# Designing a minibinder against a DUF739 family protein

Target, a DUF739 family protein: MSFDYSKLLGRIIEKYGSQQEFAKAMSLSEKILSEKLNSKAYWKQKDIDKAVELLDIDREKIGIYFFNKKVQKV

Starting minibinder: SEEAERDQAEFERAARRAREEGTAEALLELSLVLIRMQDRFIERFSRRSGIPEDEIYENKELAASDEEGEAIERNQEEAWEVQQRYLEAARRR

Predicted starting complex, target first:
């Protein structure tokens, strides 16, 4: 199953201006951040916690950004 | 392992609370516990396969045909379902 990280990406751009700047803040390579955002890599709990802090995401909204199932349009 | 037993007990407590209370807070907590359990699934697969955990995190395909990879997939779907229930409960407040 793939998650849809488009809302997370929008928040990243809003707060950091680019994936590149956010990857620096996360101490991740751009490639690895891109793989996570494309659902090719798993998110560690500690990386989710760090992203939530850096992006100022309320605890009750974590699921909106990280557990948003990609909807198939068939 | 001792961590796996503790995680399972935490999951069972959170699941029971969510079922009995149905509150937005109980559902949110259950969703967070489900994510934490994914780390345990990857840890077990790493130990059994000899593949470093970081490599597994960075490439889902390494675990794709394994039982732990299937467990992660089921866990992710359950987390999404719990999140839908959370959003419904949150609207009632």
């Amino acid at each position: 199953m793939s998650f849809d990280y488009s809302k997370l990406l929008g928040r990243i751009i809003e707060k950091y201006g680019s994936q590149q700047e956010f990857a620096k803040a996360m101490s991740l390579s751009e490639k690895i951040l891109s793989e996570k955002l494309n659902s090719k890599a798993y998110w560690k709990q500690k990386d989710i916690d760090k992203a939530v802090e850096l992006l100022d995401i309320d605890r009750e909204k974590i699921g909106i950004y990280f557990f948003n199932k990609k909807v198939q349009k068939v | 392992s001792e961590e796996a037993e503790r995680d399972q007990a935490e999951f069972e407590r959170a699941a029971r609370r969510a079922r009995e209370e149905g509150t937005a807070e109980a559902l949110l907590e259950l969703s967070l516990v489900l994510i934490r359990m994914q780390d345990r699934f990857i840890e077990r697969f790493s130990r059994r396969s000899g593949i470093p955990e970081d490599e597994i995190y960075e490439n889902k395909e390494l675990a794709a045909s394994d039982e732990e990879g299937e467990a992660i997939e089921r866990n992710q779907e359950e987390a999404w379902e719990v999140q839908q229930r959370y959003l419904e409960a949150a609207r009632r407040r």

All structures and binding outcomes here are computational predictions, and none was measured.

## The binder's loop and second helix

Round 1 tried I35A/I56L/K60E. Binder I35 lay against target F67, and I56 grazed target Y42. K60, in a binder loop, ran along target S39 to Y42 and hydrogen-bonded to S39 and K40. Predicted affinity fell sharply. No reliable pose emerged, so blame could not be assigned, though both trimming a hydrophobic contact and reversing a charge were plausible costs.

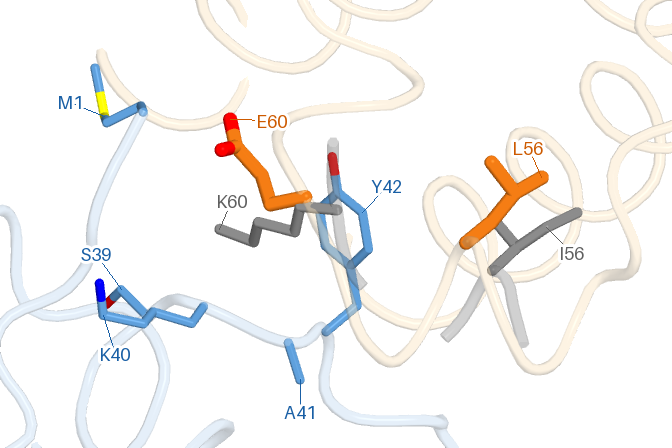
K60E and I56L near target M1 and S39 to Y42, with old side chains gray, new ones orange and target residues blue. Only one of the repeated predictions is pictured each time, with dashes for its possible hydrogen bonds; the text goes by what most predictions agree on, which may be fewer bonds.

Round 2 applied E25W/K60S/E73V to the starting design. Besides the loop lysine, this replaced E25, salt-bridged to target R59, and E73, hydrogen-bonded to the backbone of target M1. The modelled interface deteriorated. Its geometry was uncertain, but tryptophan cannot form that salt bridge, nor valine that side-chain hydrogen bond.

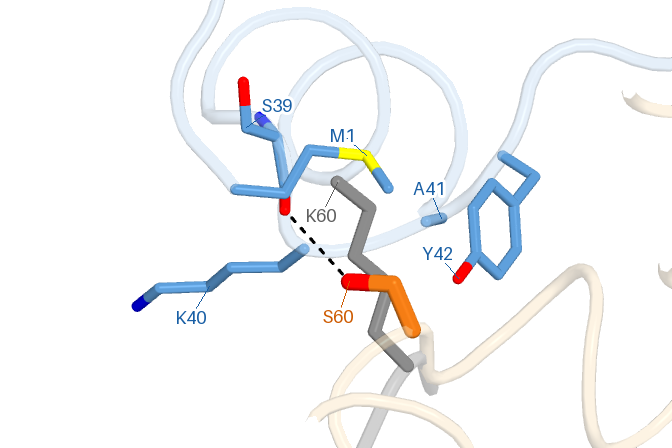
K60S beside target M1 and S39 to Y42.

In round 3, S31A/I35R changed two helix 2 residues that rested on target F67. The pair was predicted to be harmful. The complex could not be placed with confidence; putting a charge into a hydrophobic contact was one possible cause.

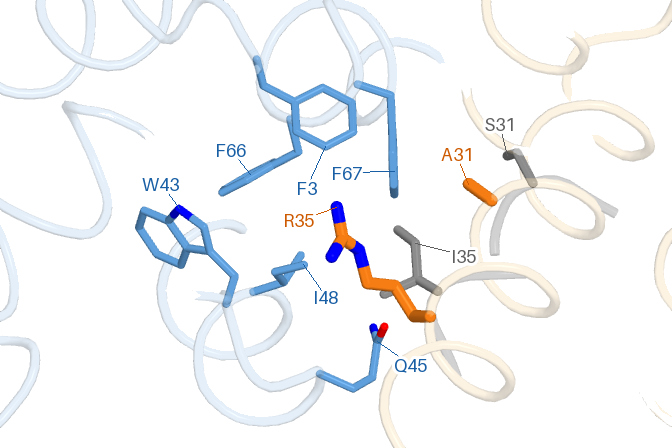
I35R and S31A with target W43, Q45, I48, F66 and F67.

Round 4, K60P/E77D, altered the loop lysine and the helix 4 glutamate that paired with target K69. Predicted affinity was lower, again without a dependable pose. Proline lacks a backbone NH and constrains a loop, so it may have disturbed the main-chain pairing with target K40. Every replacement of K60 had come with other mutations, however.

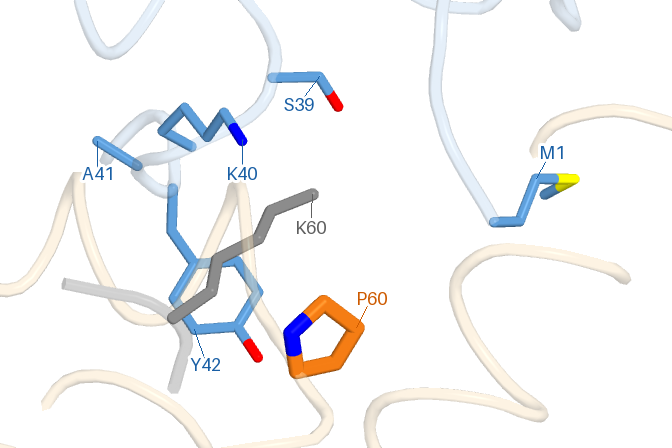
K60P, laid onto the earlier design's pose, near target S39 to Y42.

## Helix 4 and the surface around target Y42

Round 5 made I72Y/Q83R in helix 4, where I72 touched target Y42 and Q83 touched target G63. The modelled interface improved, and this became the best design so far. R83 stayed against G63 and added a hydrogen bond to the backbone of target F67, while Y72 made no consistent target contact. Binder Q38 gained contact with target Y42, and W80 with target V71, although K60 lost its bond to the target S39 backbone and Y86 its packing against target E60. Arginine's reach may have helped, but neither mutation was tested alone.

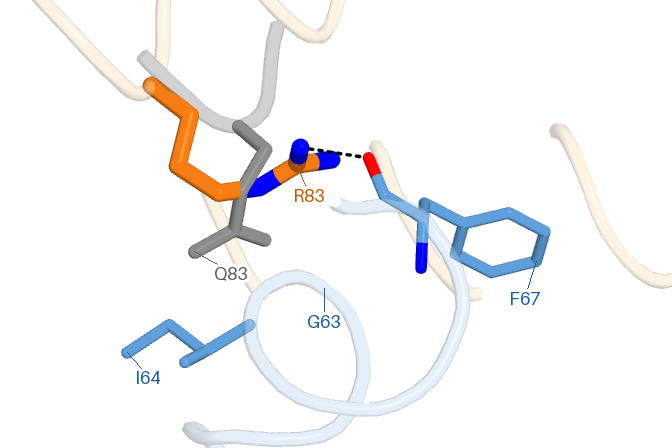
Q83R with target G63, I64 and F67.

Working from that design, round 6 introduced Q38M/I42E. Both binder residues leaned on target Y42, and Q38 also hydrogen-bonded to the backbone of target W43. Predicted affinity dropped steeply. There was no trustworthy pose, but methionine would give up the amide's bond, and glutamate would put a charge against an aromatic ring.

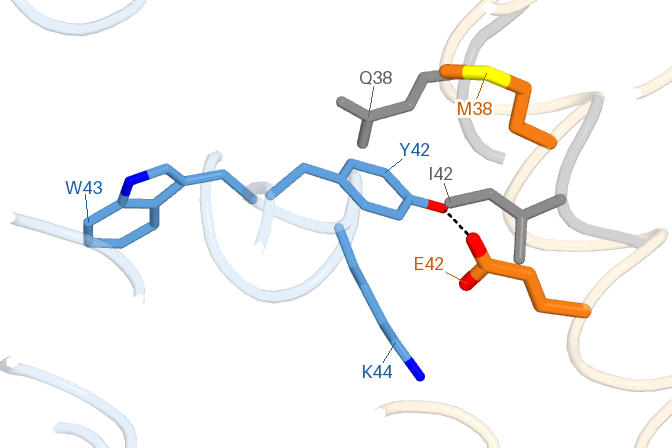
Q38M and I42E facing target Y42, W43 and K44.

Round 7 combined D39L/A63E/Q84S. Binder D39 hydrogen-bonded to the backbone of target Q45, whereas A63 and Q84 only brushed target Y42 and N68, respectively. The set was predicted to be very harmful. The binding mode was unresolved, leaving leucine's inability to accept that bond as a reasonable suspect.

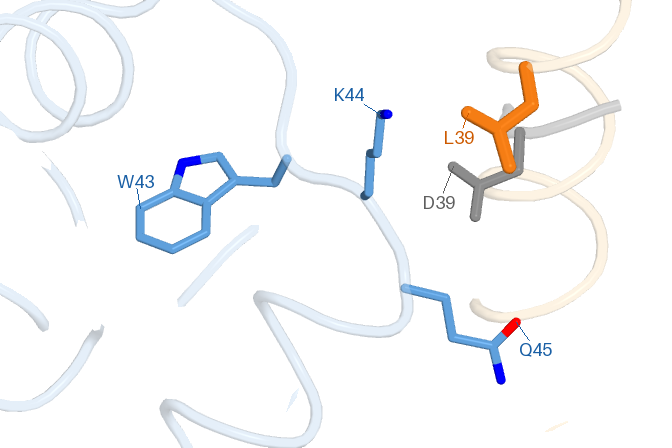
D39L near target W43, K44 and Q45.

Round 8 tested E58F/W80E. Binder E58 sat against target I32, and W80 spread across target N68, K69 and V71. The modelled interface deteriorated badly, with no convincing pose. Glutamate could hardly replace the broad face of an indole, though the phenylalanine may have contributed too.

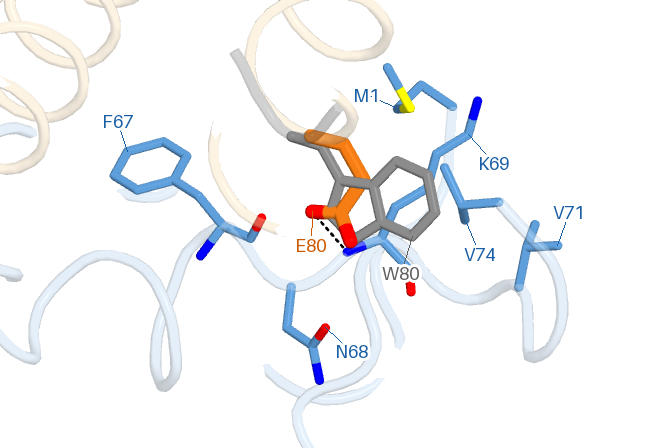
W80E with target M1, F67, N68, K69 and V71.

## The target's N-terminus and the binder's third helix

Round 9 was E73I alone, at the binder glutamate bonded to the backbone of target M1. It was predicted to be harmless but brought no gain, and was not kept. Isoleucine only skimmed M1, and binder W80 lost touch with target V71. Both contacts therefore seemed dispensable.

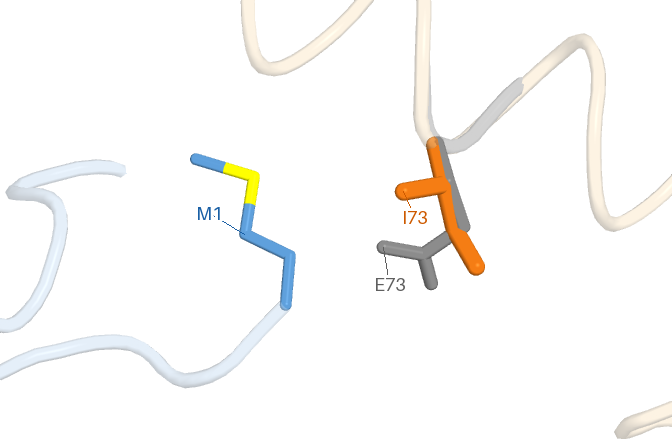
E73I beside target M1.

In round 10 the mutations were F41N/Y57R/A63V. Binder F41 and A63 lightly touched target Y42, while Y57 paired backbone to backbone with it and lay against both Y42 and target K44. Predicted affinity fell. R57 kept the backbone bond and the K44 contact but no longer packed against Y42. V63 now did, and N41 had no stable contact. Binder D39 lost its bond to target Q45, and K60 traded packing against target S39 for a bond to its backbone. An arginine beside a lysine may have been unfavorable, as may the loss of F41's ring.

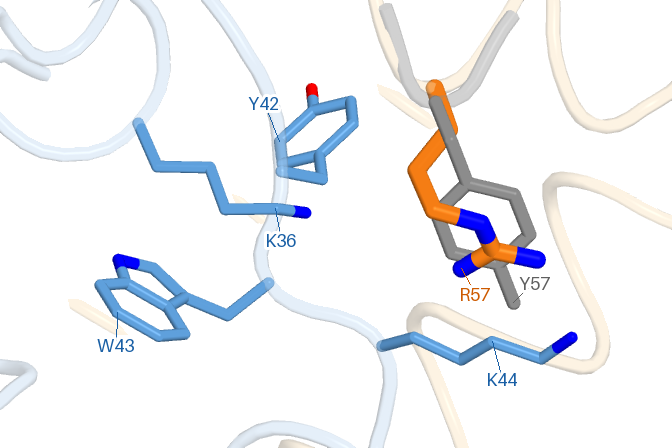
Y57R among target K36, Y42, W43 and K44.

Round 11 changed that same tyrosine by itself, with Y57Q. Predicted affinity rose, making this the best design so far. Glutamine preserved the backbone pairing and the contacts with target Y42 and K44, and added a hydrogen bond to target D47. K44 switched its salt bridge from binder D54 to E53 and gained contact with binder D39. A slimmer, neutral hydrogen-bond donor apparently suited this spot between opposite charges.

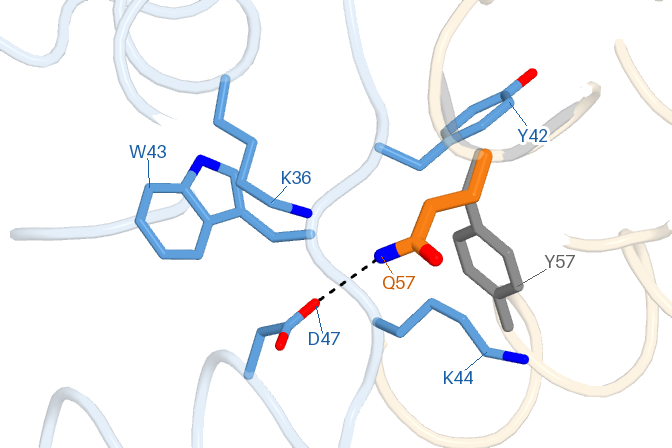
Y57Q with target K36, Y42, W43, K44 and D47.

## Position 83 and the margins of the interface

Round 12, built on the Y57Q design, made R83T at the arginine that contacted target G63 and the F67 backbone. Predicted affinity was much lower. Threonine merely grazed target I64, and binder E73 lost its bond to target M1. The short, branched side chain probably could not reach the target's main chain.

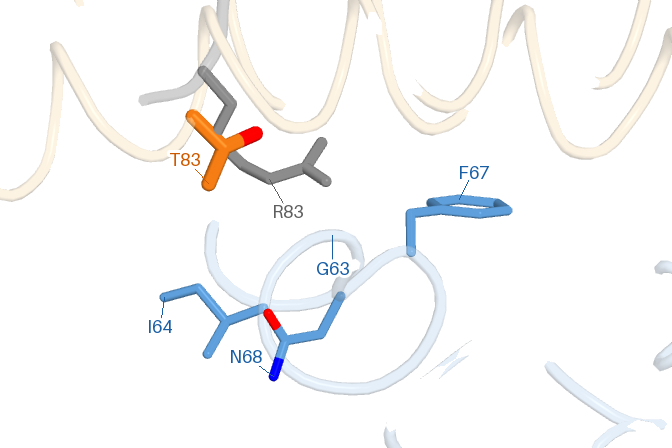
R83T near target G63, I64, F67 and N68.

Round 13 tried E61A, at a binder loop residue with no persistent target contact. The mutation was predicted to be severely harmful. The model gave no reliable pose, and the contacts did not explain the result.

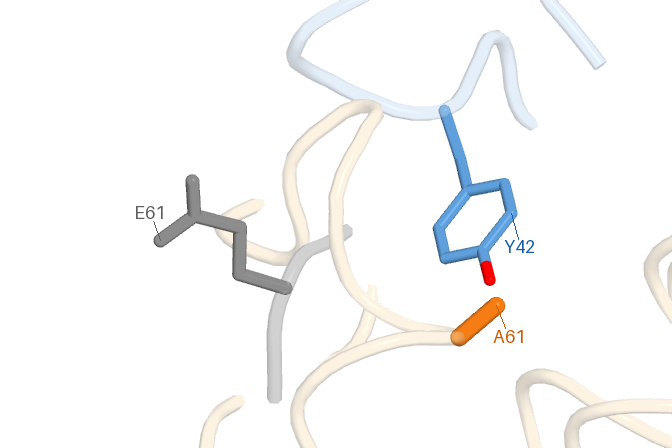
E61A, laid onto the earlier design's pose, near target Y42.

In round 14, F41D replaced the binder phenylalanine that just reached target Y42. The modelled interface deteriorated greatly. Aspartate made no lasting target contact, and binder Q38 lost its bond to the target W43 backbone. Together with F41N earlier, this suggested that the ring supported the binder's own structure, holding its neighbors in place.

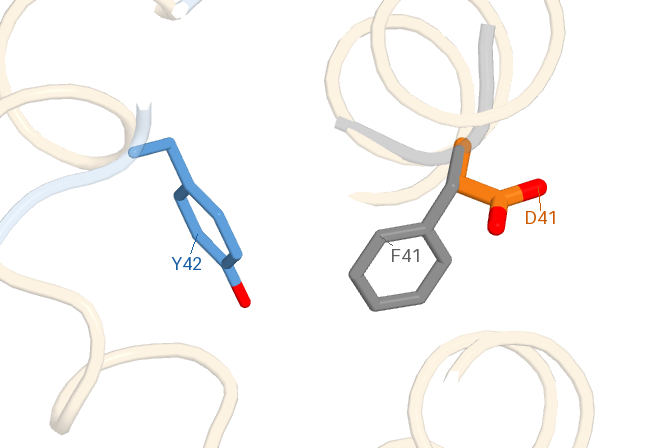
F41D beside target Y42.

## The surface around target F67

Round 15 brought I35L/Q38L/E77D. Binder I35 by then nestled against target Q45, I48 and F67. Q38 touched target Y42 and bonded to the W43 backbone, and E77 touched target M1 and paired with K69. Predicted affinity fell. L35 and D77 retained their partners, but L38 kept only the Y42 contact. Binder D39 came away from target K44 and Q45, while L28 gained contact with target E60. The lost backbone hydrogen bonds at 38 and 39 were the likeliest cost.

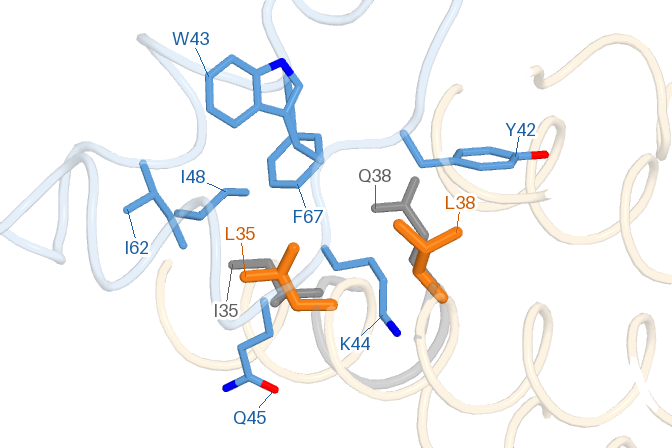
I35L and Q38L with target Y42 to Q45, I48, I62 and F67.

Round 16 tested S31F/E61A/R83Q. Binder S31 rested on target F67, E61 had no regular partner, and R83 reached target G63 and the F67 backbone. The combination was predicted to be helpful and became the best design so far. F31 covered both G63 and F67, and the restored Q83 hydrogen-bonded to the backbones of target G63 and I64. A61 remained off the target, while binder L28 lost contact with target R59, and K60 a hydrogen bond to target S39. Added aromatic packing and the glutamine's bonds plausibly explained the gain, though neither was isolated. E61A had been very costly alone, so its effect appeared to depend on context.

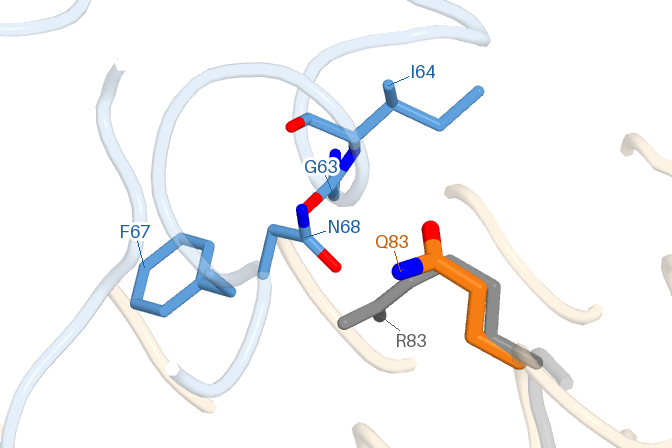
R83Q with target G63, I64, F67 and N68.

Round 17 added Q84Y to that design, where the glutamine lightly touched target N68. Predicted affinity was lower. Tyrosine found no steady partner, and binder W80 slipped off target V71. That same loss had been tolerated with E73I, so the contacts did not fully account for the decline.

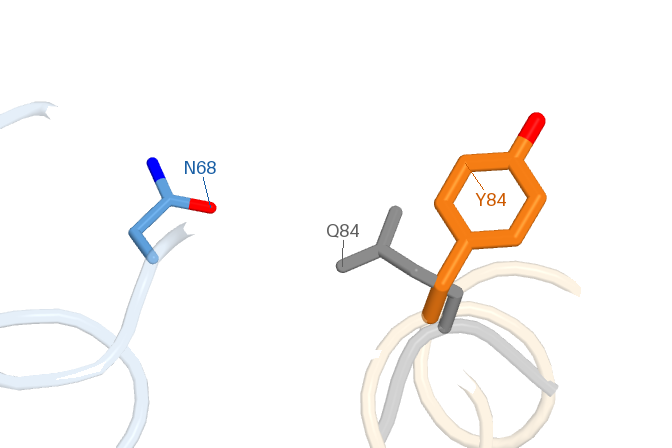
Q84Y beside target N68.

Round 18 shortened two binder isoleucines with I35V/I42V. I35 contacted target Q45, I48 and F67, and I42 contacted target Y42 and K44. The modelled interface deteriorated drastically, and the pose became uncertain. Each valine lacked only one carbon, which hinted that at least one site required a close fit.

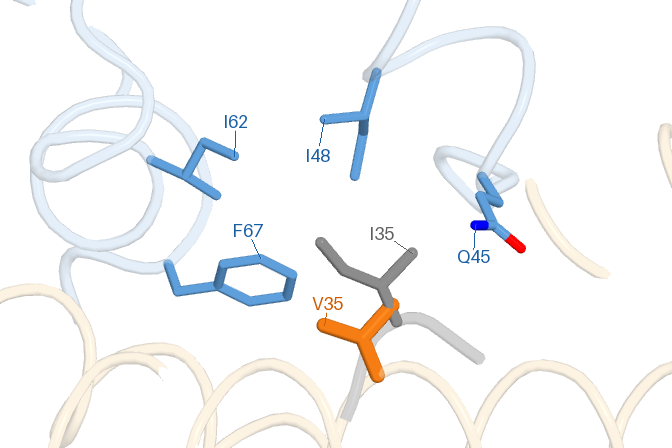
I35V, laid onto the earlier design's pose, with target Q45, I48, I62 and F67.

Round 19 made L28R/E58R/Q83F. Binder L28 brushed target R59 and I62, E58 lay against target I32, and Q83 bonded to the target G63 and I64 backbones. Predicted affinity fell sharply. R28 touched R59 and formed a salt bridge with target E60, R58 stayed on I32, and F83 lay across target K61, G63 and I64. Binder A24, I56 and E77 also gained packing, while W80 lost target V71. The extra contacts may have been poor compensation for the backbone bonds that phenylalanine could not make.

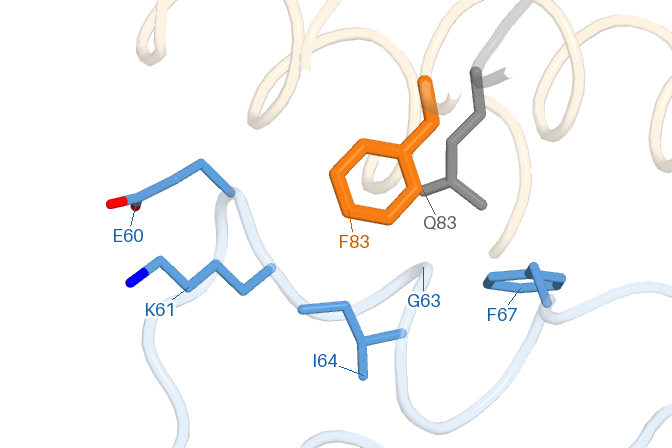
Q83F near target E60, K61, G63, I64 and F67.

## The interface as a whole

The best design overall came from round 16 and carried S31F/Y57Q/E61A/I72Y relative to the start. Its modelled interface was confident and far better than the original.

Its sequence: SEEAERDQAEFERAARRAREEGTAEALLELFLVLIRMQDRFIERFSRRSGIPEDEIQENKALAASDEEGEAYERNQEEAWEVQQRYLEAARRR

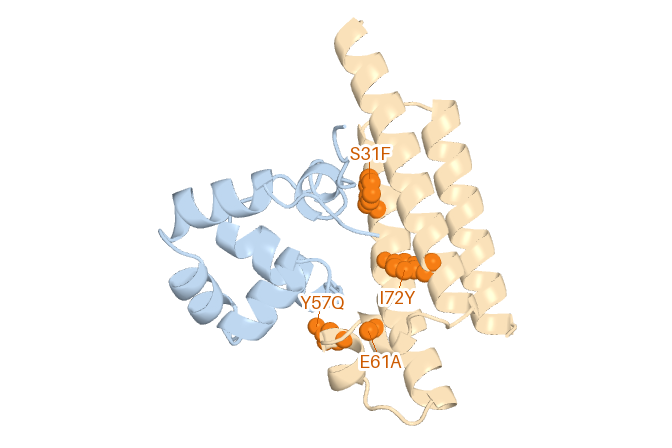
The whole complex, with the target pale blue, the binder pale orange and side chains that differ from the start as orange spheres.

The predictions favored hydrophobic cover for target F67 from binder F31, L34 and I35, isoleucine at 42 against target Y42, and tryptophan at 80 across target N68 and K69. Around these, they favored polar side chains able to reach the target's backbone: Q38 to W43, D39 to Q45, and glutamine or arginine at 83 to the stretch from G63 to F67. Glutamine at 57, bonding to target D47, was the one gain traced to a single mutation. The best design also kept K60 along target S39 to Y42, with acidic E53 and E77 facing target K44 and K69.

The models disfavored shortening position 83, putting aspartate at 41 and putting tyrosine at 84. From combined mutations, and so less certainly, they also argued against shrinking or charging the hydrophobic contacts at 35, 42 and 80, replacing K60, or making positions 38, 39 and 83 nonpolar.